# Designing a minibinder against CmoB

The target is the tRNA 5-methoxyuridine(34)/uridine 5-oxyacetic acid(34) synthase CmoB, from Pseudomonadota.

Target sequence: MFYHRRSPIEHLLALKDCLVKGGELVLETLVVEGDQHQVLVPEDRYAQMRNVWFLPSVPALELWLRRAGFSDVRCVDVSVTSVEEQRGTEWMKYQSLSDFLDPTDHSKTIEGLPAPIRAVIVAKK

Starting binder: QPEMMIIVFDGYFPNDAETTEKSVEKVARYLLEKVKEGKFKQILILVPLADGKIIEASNIKDAKKKLREVLPNMSPDDRIVAKKFLEVLQ

Co-folded model of the target and the binder:
């Protein structure tokens, strides 16, 4: 898993090396909210998971991909737990009582860290 | 035009099965669409597991076979990803 890696940049470079020129990477992974300077480094547990090392924002991950030498880097999808839109939905009943989100602020994990977002990033070699 | 695609299903998240299933479904349907279009000469499918192993497959048939073989020994959370993948790619 990308966010469990101690060397996420080396992983992106390895993926690039597997591609031919003009090849495409489609990466579905966990990110956090933030600008291009935001990389979450949990001290201990993140959303009750151990061994989470780096969680970039979408802009930070896009920057990592560009610095690794990918072109046409773009985020094509995000899936988030919206604080306002999802509080009253059927799936919020299943998730808001979970062990991973702060029940009073669904933008945060139970540890008080930025909540996870699923993102799909596409890039070309 | 692109000759090769690498697609990585790495959005696993314990305790959020519904969001995990939705994300896996979107990416699996994208994969199915691209295979049907035939624009890529090679496709590499990567499914990282919680124990650090990565399932590697070169086509949908191979991916389905490998996921089914490992499914009984997967963690409950990895099974969410694998089951949704298999459901979408039937």
């Amino acid at each position: 898993m990308f966010y469990h890696r101690r060397s996420p940049i080396e992983h992106l470079l390895a993926l690039k090396d597997c591609l031919v020129k003009g090849g495409e990477l489609v990466l579905e992974t966990l990110v956090v909210e933030g600008d291009q300077h935001q990389v979450l480094v949990p001290e201990d547990r993140y959303a009750q998971m151990r061994n989470v090392w780096f969680l970039p924002s979408v802009p930070a991950l896009e920057l990592w991909l560009r610095r690794a030498g990918f072109s046409d880097v773009r985020c094509v999808d995000v899936s988030v737990t919206s604080v306002e839109e999802q509080r009253g939905t059927e799936w919020m009943k299943y998730q808001s009582l979970s062990d991973f989100l702060d029940p009073t602020d669904h933008s945060k994990t139970i540890e008080g860290l930025p909540a996870p977002i699923r993102a799909v990033i596409v890039a070309k070699k | 035009q692109p000759e090769m695609m690498i697609i990585v299903f790495d959005g696993y998240f314990p305790n959020d099965a519904e969001t995990t299933e939705k994300s896996v479904e979107k990416v699996a349907r994208y994969l199915l669409e691209k295979v049907k279009e035939g624009k890529f000469k090679q496709i590499l499918i990567l499914v990282p597991l919680a124990d650090g192993k990565i399932i590697e497959a070169s086509n949908i048939k191979d991916a389905k076979k490998k996921l089914r073989e490992v499914l009984p020994n997967m963690s409950p959370d990895d099974r969410i990803v694998a089951k949704k993948f298999l459901e979408v790619l039937q």

All structures and changes in binding described here are computed predictions, not measurements.

## Around the target's Glu28

The interaction made by the D10E variant is predicted to keep about the strength of its parent, the starting binder. The binder's Asp10, in the loop after its first strand, touches target Met1 and Phe2 and pairs backbones with Glu28. The longer glutamate also reaches target Arg5 for a salt bridge and His11 for a hydrogen bond, but some packing is lost elsewhere. The parent stays.

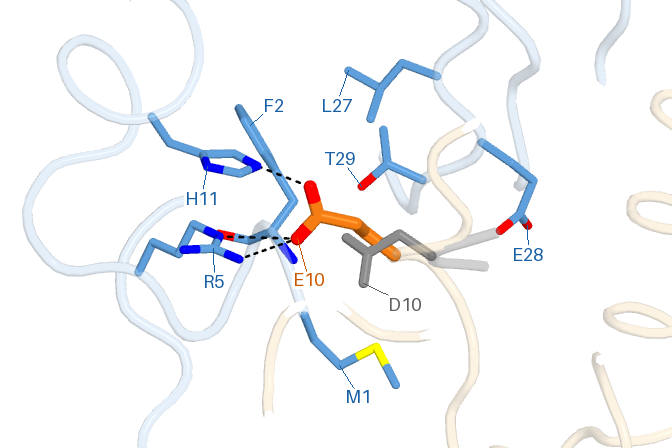
D10E, with the old side chain gray, the new one orange, and target residues including Phe2, Arg5 and His11 blue. The close-ups each come from a single predicted structure, whose polar contacts are dashed; the text goes by what most predictions agree on, which may be fewer bonds.

For G11S with A50D, the model expects binding to fall. The binder's Gly11 bonds through its backbone to target Glu28 and Arg118; serine keeps those bonds and adds contact with Glu28 and Thr29. Binder loop position 50 only grazes target Met1 either way, so the contacts offer no clear cause.

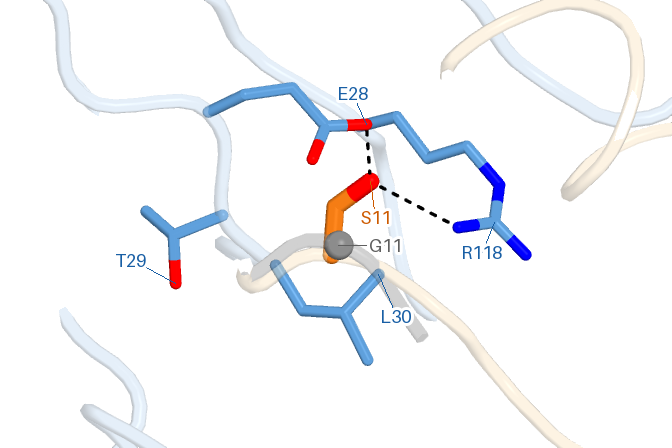
G11S beside target Glu28, Thr29, Leu30 and Arg118.

G11S alone is also a predicted regression from the parent. The new hydroxyl bonds to target Glu28 and Arg118, but the backbone pairing with Glu28 goes. In this parent, a side chain here may push the loop out of position.

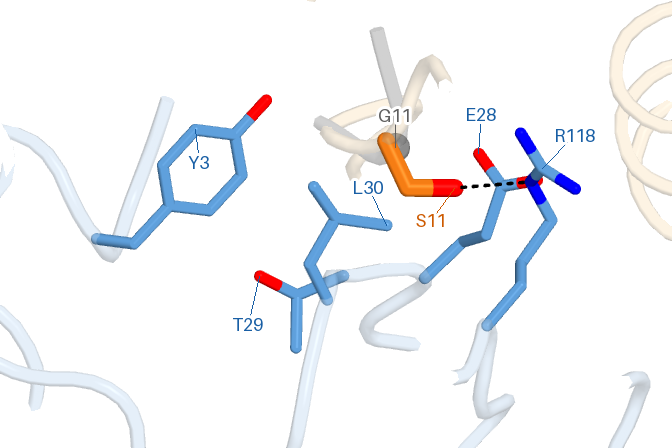
G11S among target Tyr3, Glu28, Thr29 and Arg118.

The variant combining S23Q and L49Y loses a great deal of predicted strength. In the parent, Ser23 on the first helix hydrogen-bonds to target Glu28, while loop residue Leu49 brushes target Met1. Both replacements are larger and might crowd the interface, but the variant cannot be placed reliably.

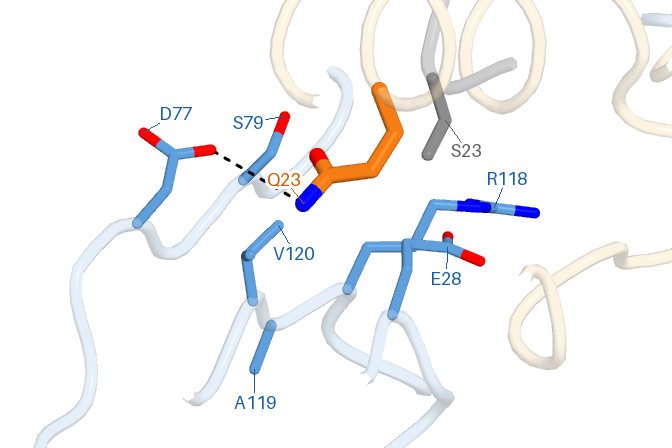
S23Q with target Glu28, Asp77, Arg118 and Val120.

For D10M, binding is expected to fall. Methionine lies against target Met1 and Thr29 but makes none of the aspartate's hydrogen bonds, and the binder's Gly11 lets go of target Glu28 too. Hydrophobic contact seems a poor substitute for this polar network.

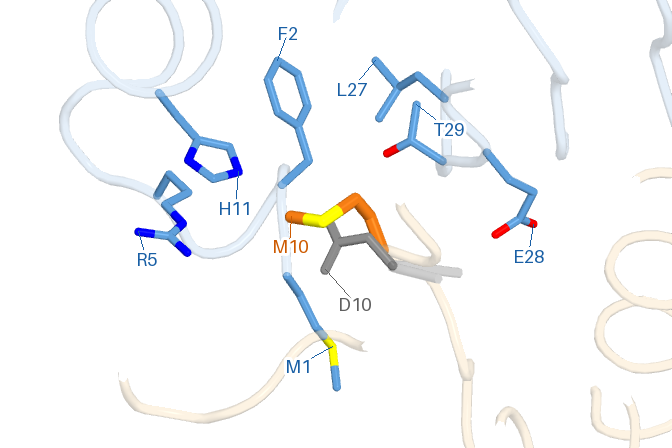
D10M near target Met1, Phe2, Glu28 and Thr29.

D10N comes out as a step back from the parent in the model. Asparagine preserves the hydrogen bonds at this position, yet no longer rests against target Phe2, and binder Gly11 loses its backbone pairing with target Glu28. Since glutamate is tolerated, the negative charge may matter.

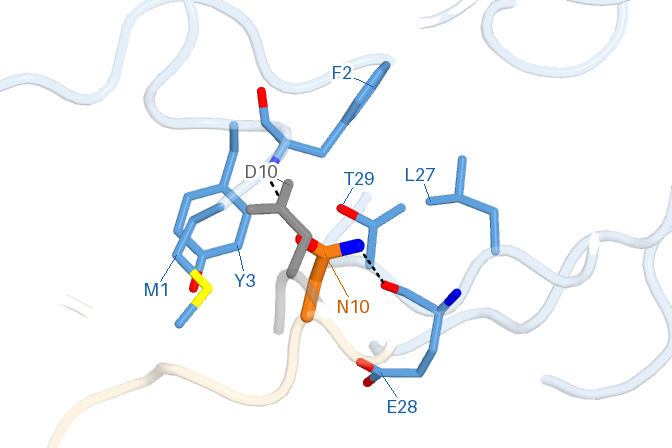
D10N beside target Met1, Phe2, Tyr3 and Glu28.

The modelled interaction of the G11V variant is far weaker than the parent's, and no dependable arrangement emerges. The binder's glycine holds its backbone close to target Glu28 and Arg118, where a branched valine is probably hard to accommodate.

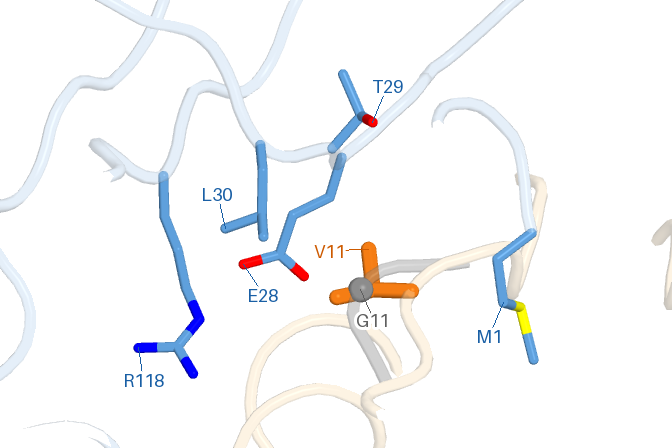
G11V with target Glu28, Thr29, Leu30 and Arg118.

## The paired strands and outlying positions

For F40R, the model expects binding to rise, and this variant becomes the parent. The binder's Phe40, in a loop, leans on target Glu24, whereas arginine finds no lasting partner. A positive charge may suit that acidic neighbourhood better than an aromatic ring, but no salt bridge appears to support the idea.

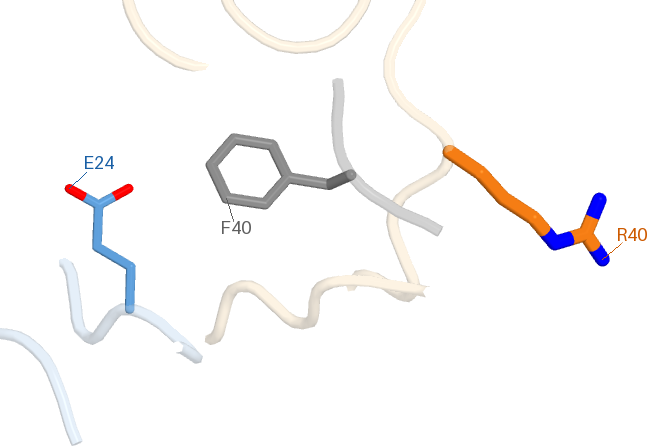
F40R and target Glu24.

I6Q with Y30E is a large predicted regression, with no trustworthy pose. The parent's Ile6 pairs its backbone with target Glu24 and Val26 and sets its side chain against Cys18, Leu19 and Leu25. Its Tyr30, on the first helix, covers target Val26 and bonds to Glu24. Both mutations put polar groups where there was hydrophobic packing, so either could be responsible.

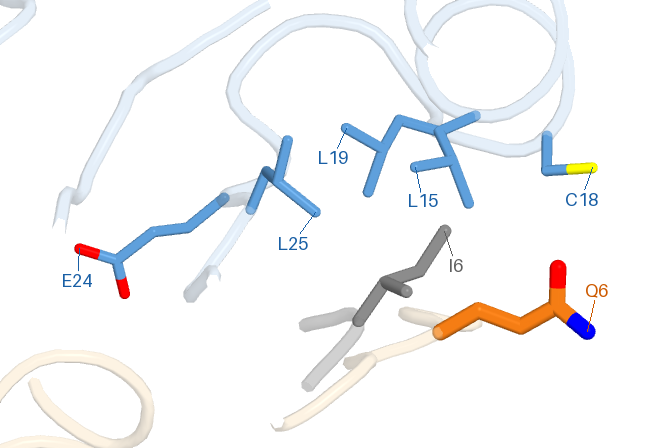
I6Q, laid onto the earlier design's pose, with target Leu15, Cys18, Leu19 and Leu25.

The D77E variant loses computed strength against the parent. This position on the binder's third helix has no persistent contact with the target as either acid. Binder Pro14 slips off target Met49, but the contacts do not explain how.

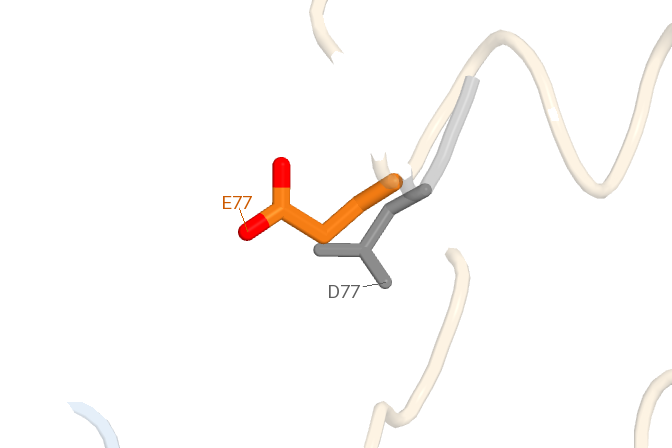
D77E, with the old binder laid onto the new pose and no target residue near enough to draw.

For I6E with G52E, the model expects binding to fall steeply and cannot settle on a pose. The binder's loop residue Gly52 has no regular partner, while its Ile6 faces target Cys18, Leu19 and Leu25. The cost of burying a charge in that hydrophobic patch is the likelier cause, though neither mutation is tested alone.

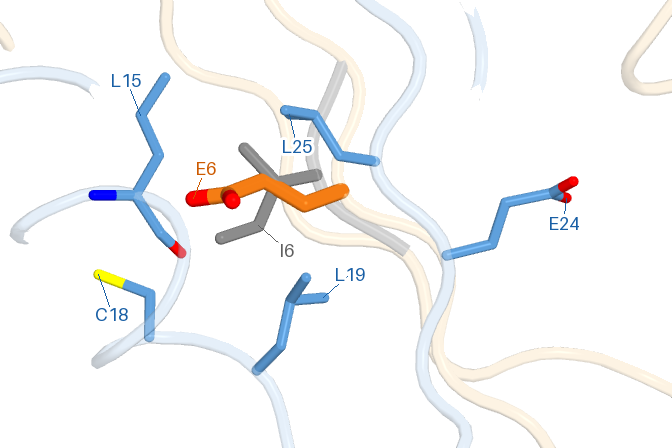
I6E with target Leu15, Cys18, Leu19 and Leu25.

M5F registers as a predicted setback from the parent. On the binder's first strand, methionine lies against target Val26, and phenylalanine contacts Glu24 instead. The binder's Ser23 also loses its hydrogen bond to target Glu28, which may outweigh the contacts gained elsewhere.

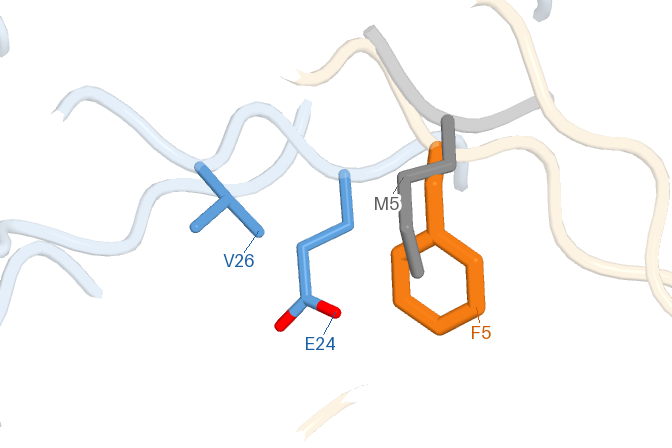
M5F beside target Glu24 and Val26.

## The first helix, first strand and flanking loops

The interaction made by the N15D and E18I variant is predicted to weaken. Binder loop position 15 keeps its contact with target Phe100 and adds a bond to the Ser96 backbone. On the binder's helix, Ile18 settles against target Glu85 and Gln86, where glutamate hardly reached. These added contacts leave the decline unexplained.

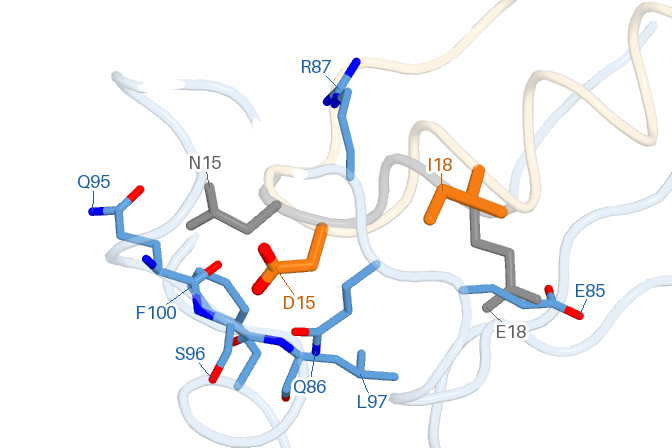
N15D and E18I with target Glu85, Gln86, Ser96 and Phe100.

For M5F with D10E, the model expects binding to rise, and both join F40R in the parent. Binder Phe5 again trades target Val26 for Glu24. Where the parent's Asp10 bonded only to target Glu28, Glu10 also engages target Met1, Phe2, Arg5 and His11. M5F alone was unfavorable and D10E was neutral in the starting binder, so the gain seems to depend on context.

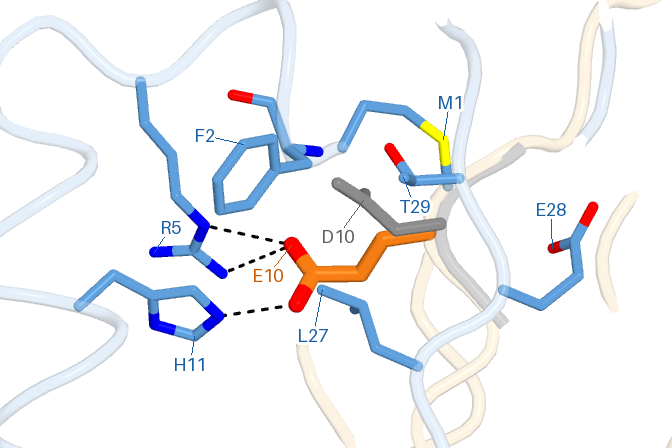
D10E among target Met1, Phe2, Arg5, His11 and Glu28.

E10L with S23E is a severe regression in predicted binding. Binder Leu10 loses the glutamate's entire network. Binder Glu23, replacing a serine that lay against target Glu28 and Arg118, forms a salt bridge to Arg118 but approaches the like charge of target Asp77. The binder shifts on the target, and either mutation could contribute.

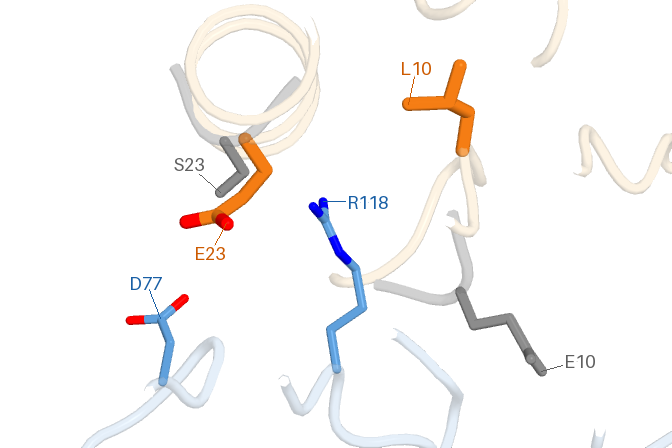
E10L and S23E, with the old binder laid onto the new pose, and target Asp77 and Arg118.

The E3F variant gains predicted strength over the parent and is carried forward. Near the binder's N-terminus, Glu3 had no stable contact. Phenylalanine rests on target Cys18 and makes backbone hydrogen bonds with Cys18 and Val20. Securing this end apparently outweighs binder Glu10 losing its links to target Arg5 and His11.

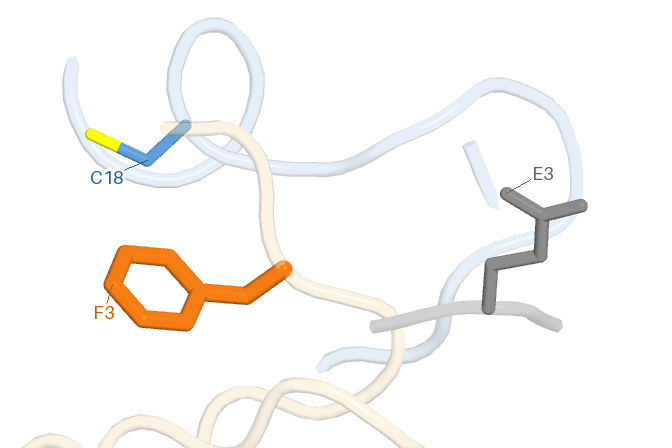
E3F, with the old binder laid onto the new pose, beside target Cys18.

For G11S with V27A, binding is expected to rise, and the pair enters the parent. Binder Ser11 keeps the glycine's backbone pairing with target Glu28, adds a side-chain bond to it, and nestles against Thr29, Leu30 and Arg118. On the binder's helix, Ala27 gives up target Val26 but retains Glu28 and Val120. The smaller residue may make room for a serine that was unfavorable earlier, but V27A is never tested alone and the parent has changed too.

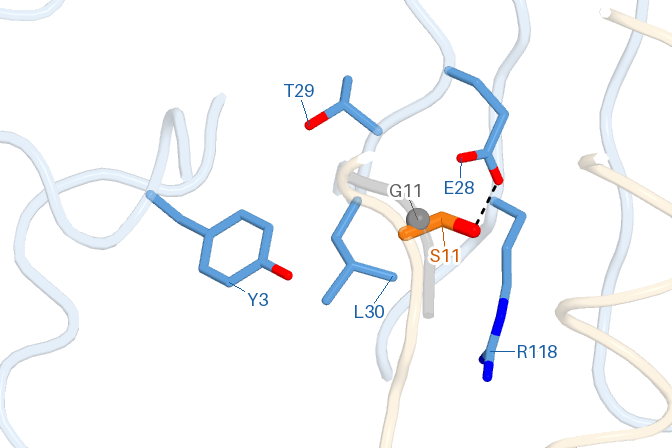
G11S with target Tyr3, Glu28, Thr29, Leu30 and Arg118.

F3L is a large predicted step back from the parent. Leucine keeps the contacts with target Cys18 and Val20, but binder Met4 leaves target Gly23 and binder Ser11 loses its backbone pairing with target Glu28. The ring may help seat the chain, although the local contacts do not account for so large a drop.

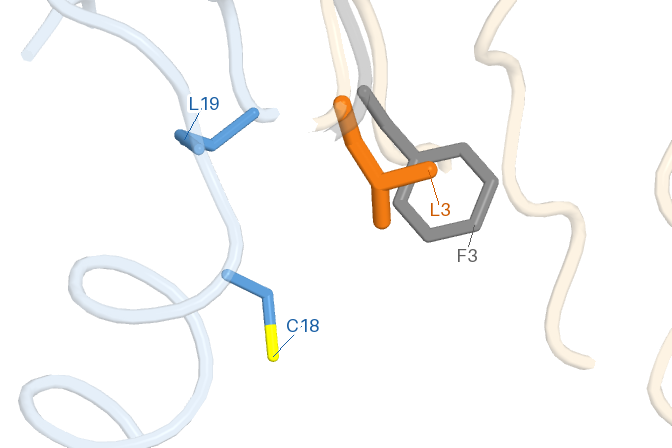
F3L beside target Cys18 and Leu19.

## The whole interface

The best design carries E3F, M5F, D10E, G11S, V27A and F40R, and is predicted to bind far better than the starting binder.

Final binder: QPFMFIIVFESYFPNDAETTEKSVEKAARYLLEKVKEGKRKQILILVPLADGKIIEASNIKDAKKKLREVLPNMSPDDRIVAKKFLEVLQ

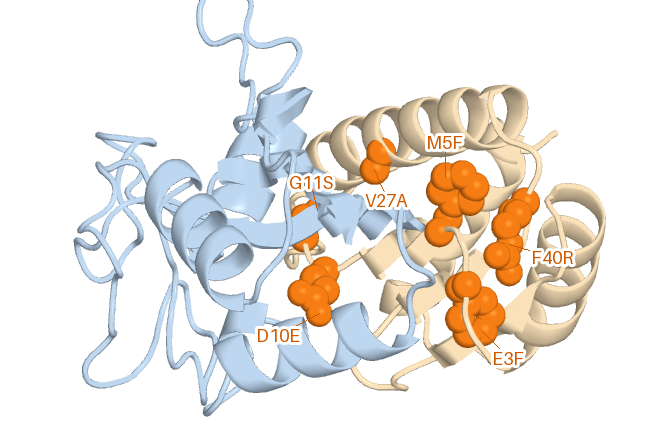
The final complex, with the target pale blue, the binder pale orange, and side chains that differ from the start as orange spheres.

The predictions favor a binder that pairs its backbone along the target strand from Glu24 to Glu28. Hydrophobic binder residues Ile6 and Val8 cover the patch formed by target Leu15, Cys18, Leu19, Leu25 and Leu27, and phenylalanine is preferred at binder position 3. In the loop after the strand, the model favors an acid at 10 and a small residue at 11, while binder Phe13, never varied, lies against target Leu30, Met49 and Phe100.

Binder Asp16 and Lys26, also never varied, form salt bridges with target Arg118 and Asp77 respectively. The binder's helix presents a small polar Ser23 to target Glu28 and an aromatic Tyr30 to target Val26, and arginine is preferred to phenylalanine at binder position 40. Phe5 is favored only alongside Glu10, and Ser11 only in the design that also has Ala27, so these binder residues are best kept as pairs.

The predictions argue against neutral residues at binder position 10, valine at 11 and leucine at 3. On the less certain evidence of double mutations, they also disfavor polar residues at 6 and longer side chains at 23. Extra contacts alone do not ensure better predicted binding, particularly when backbone pairing with target Glu28 is lost.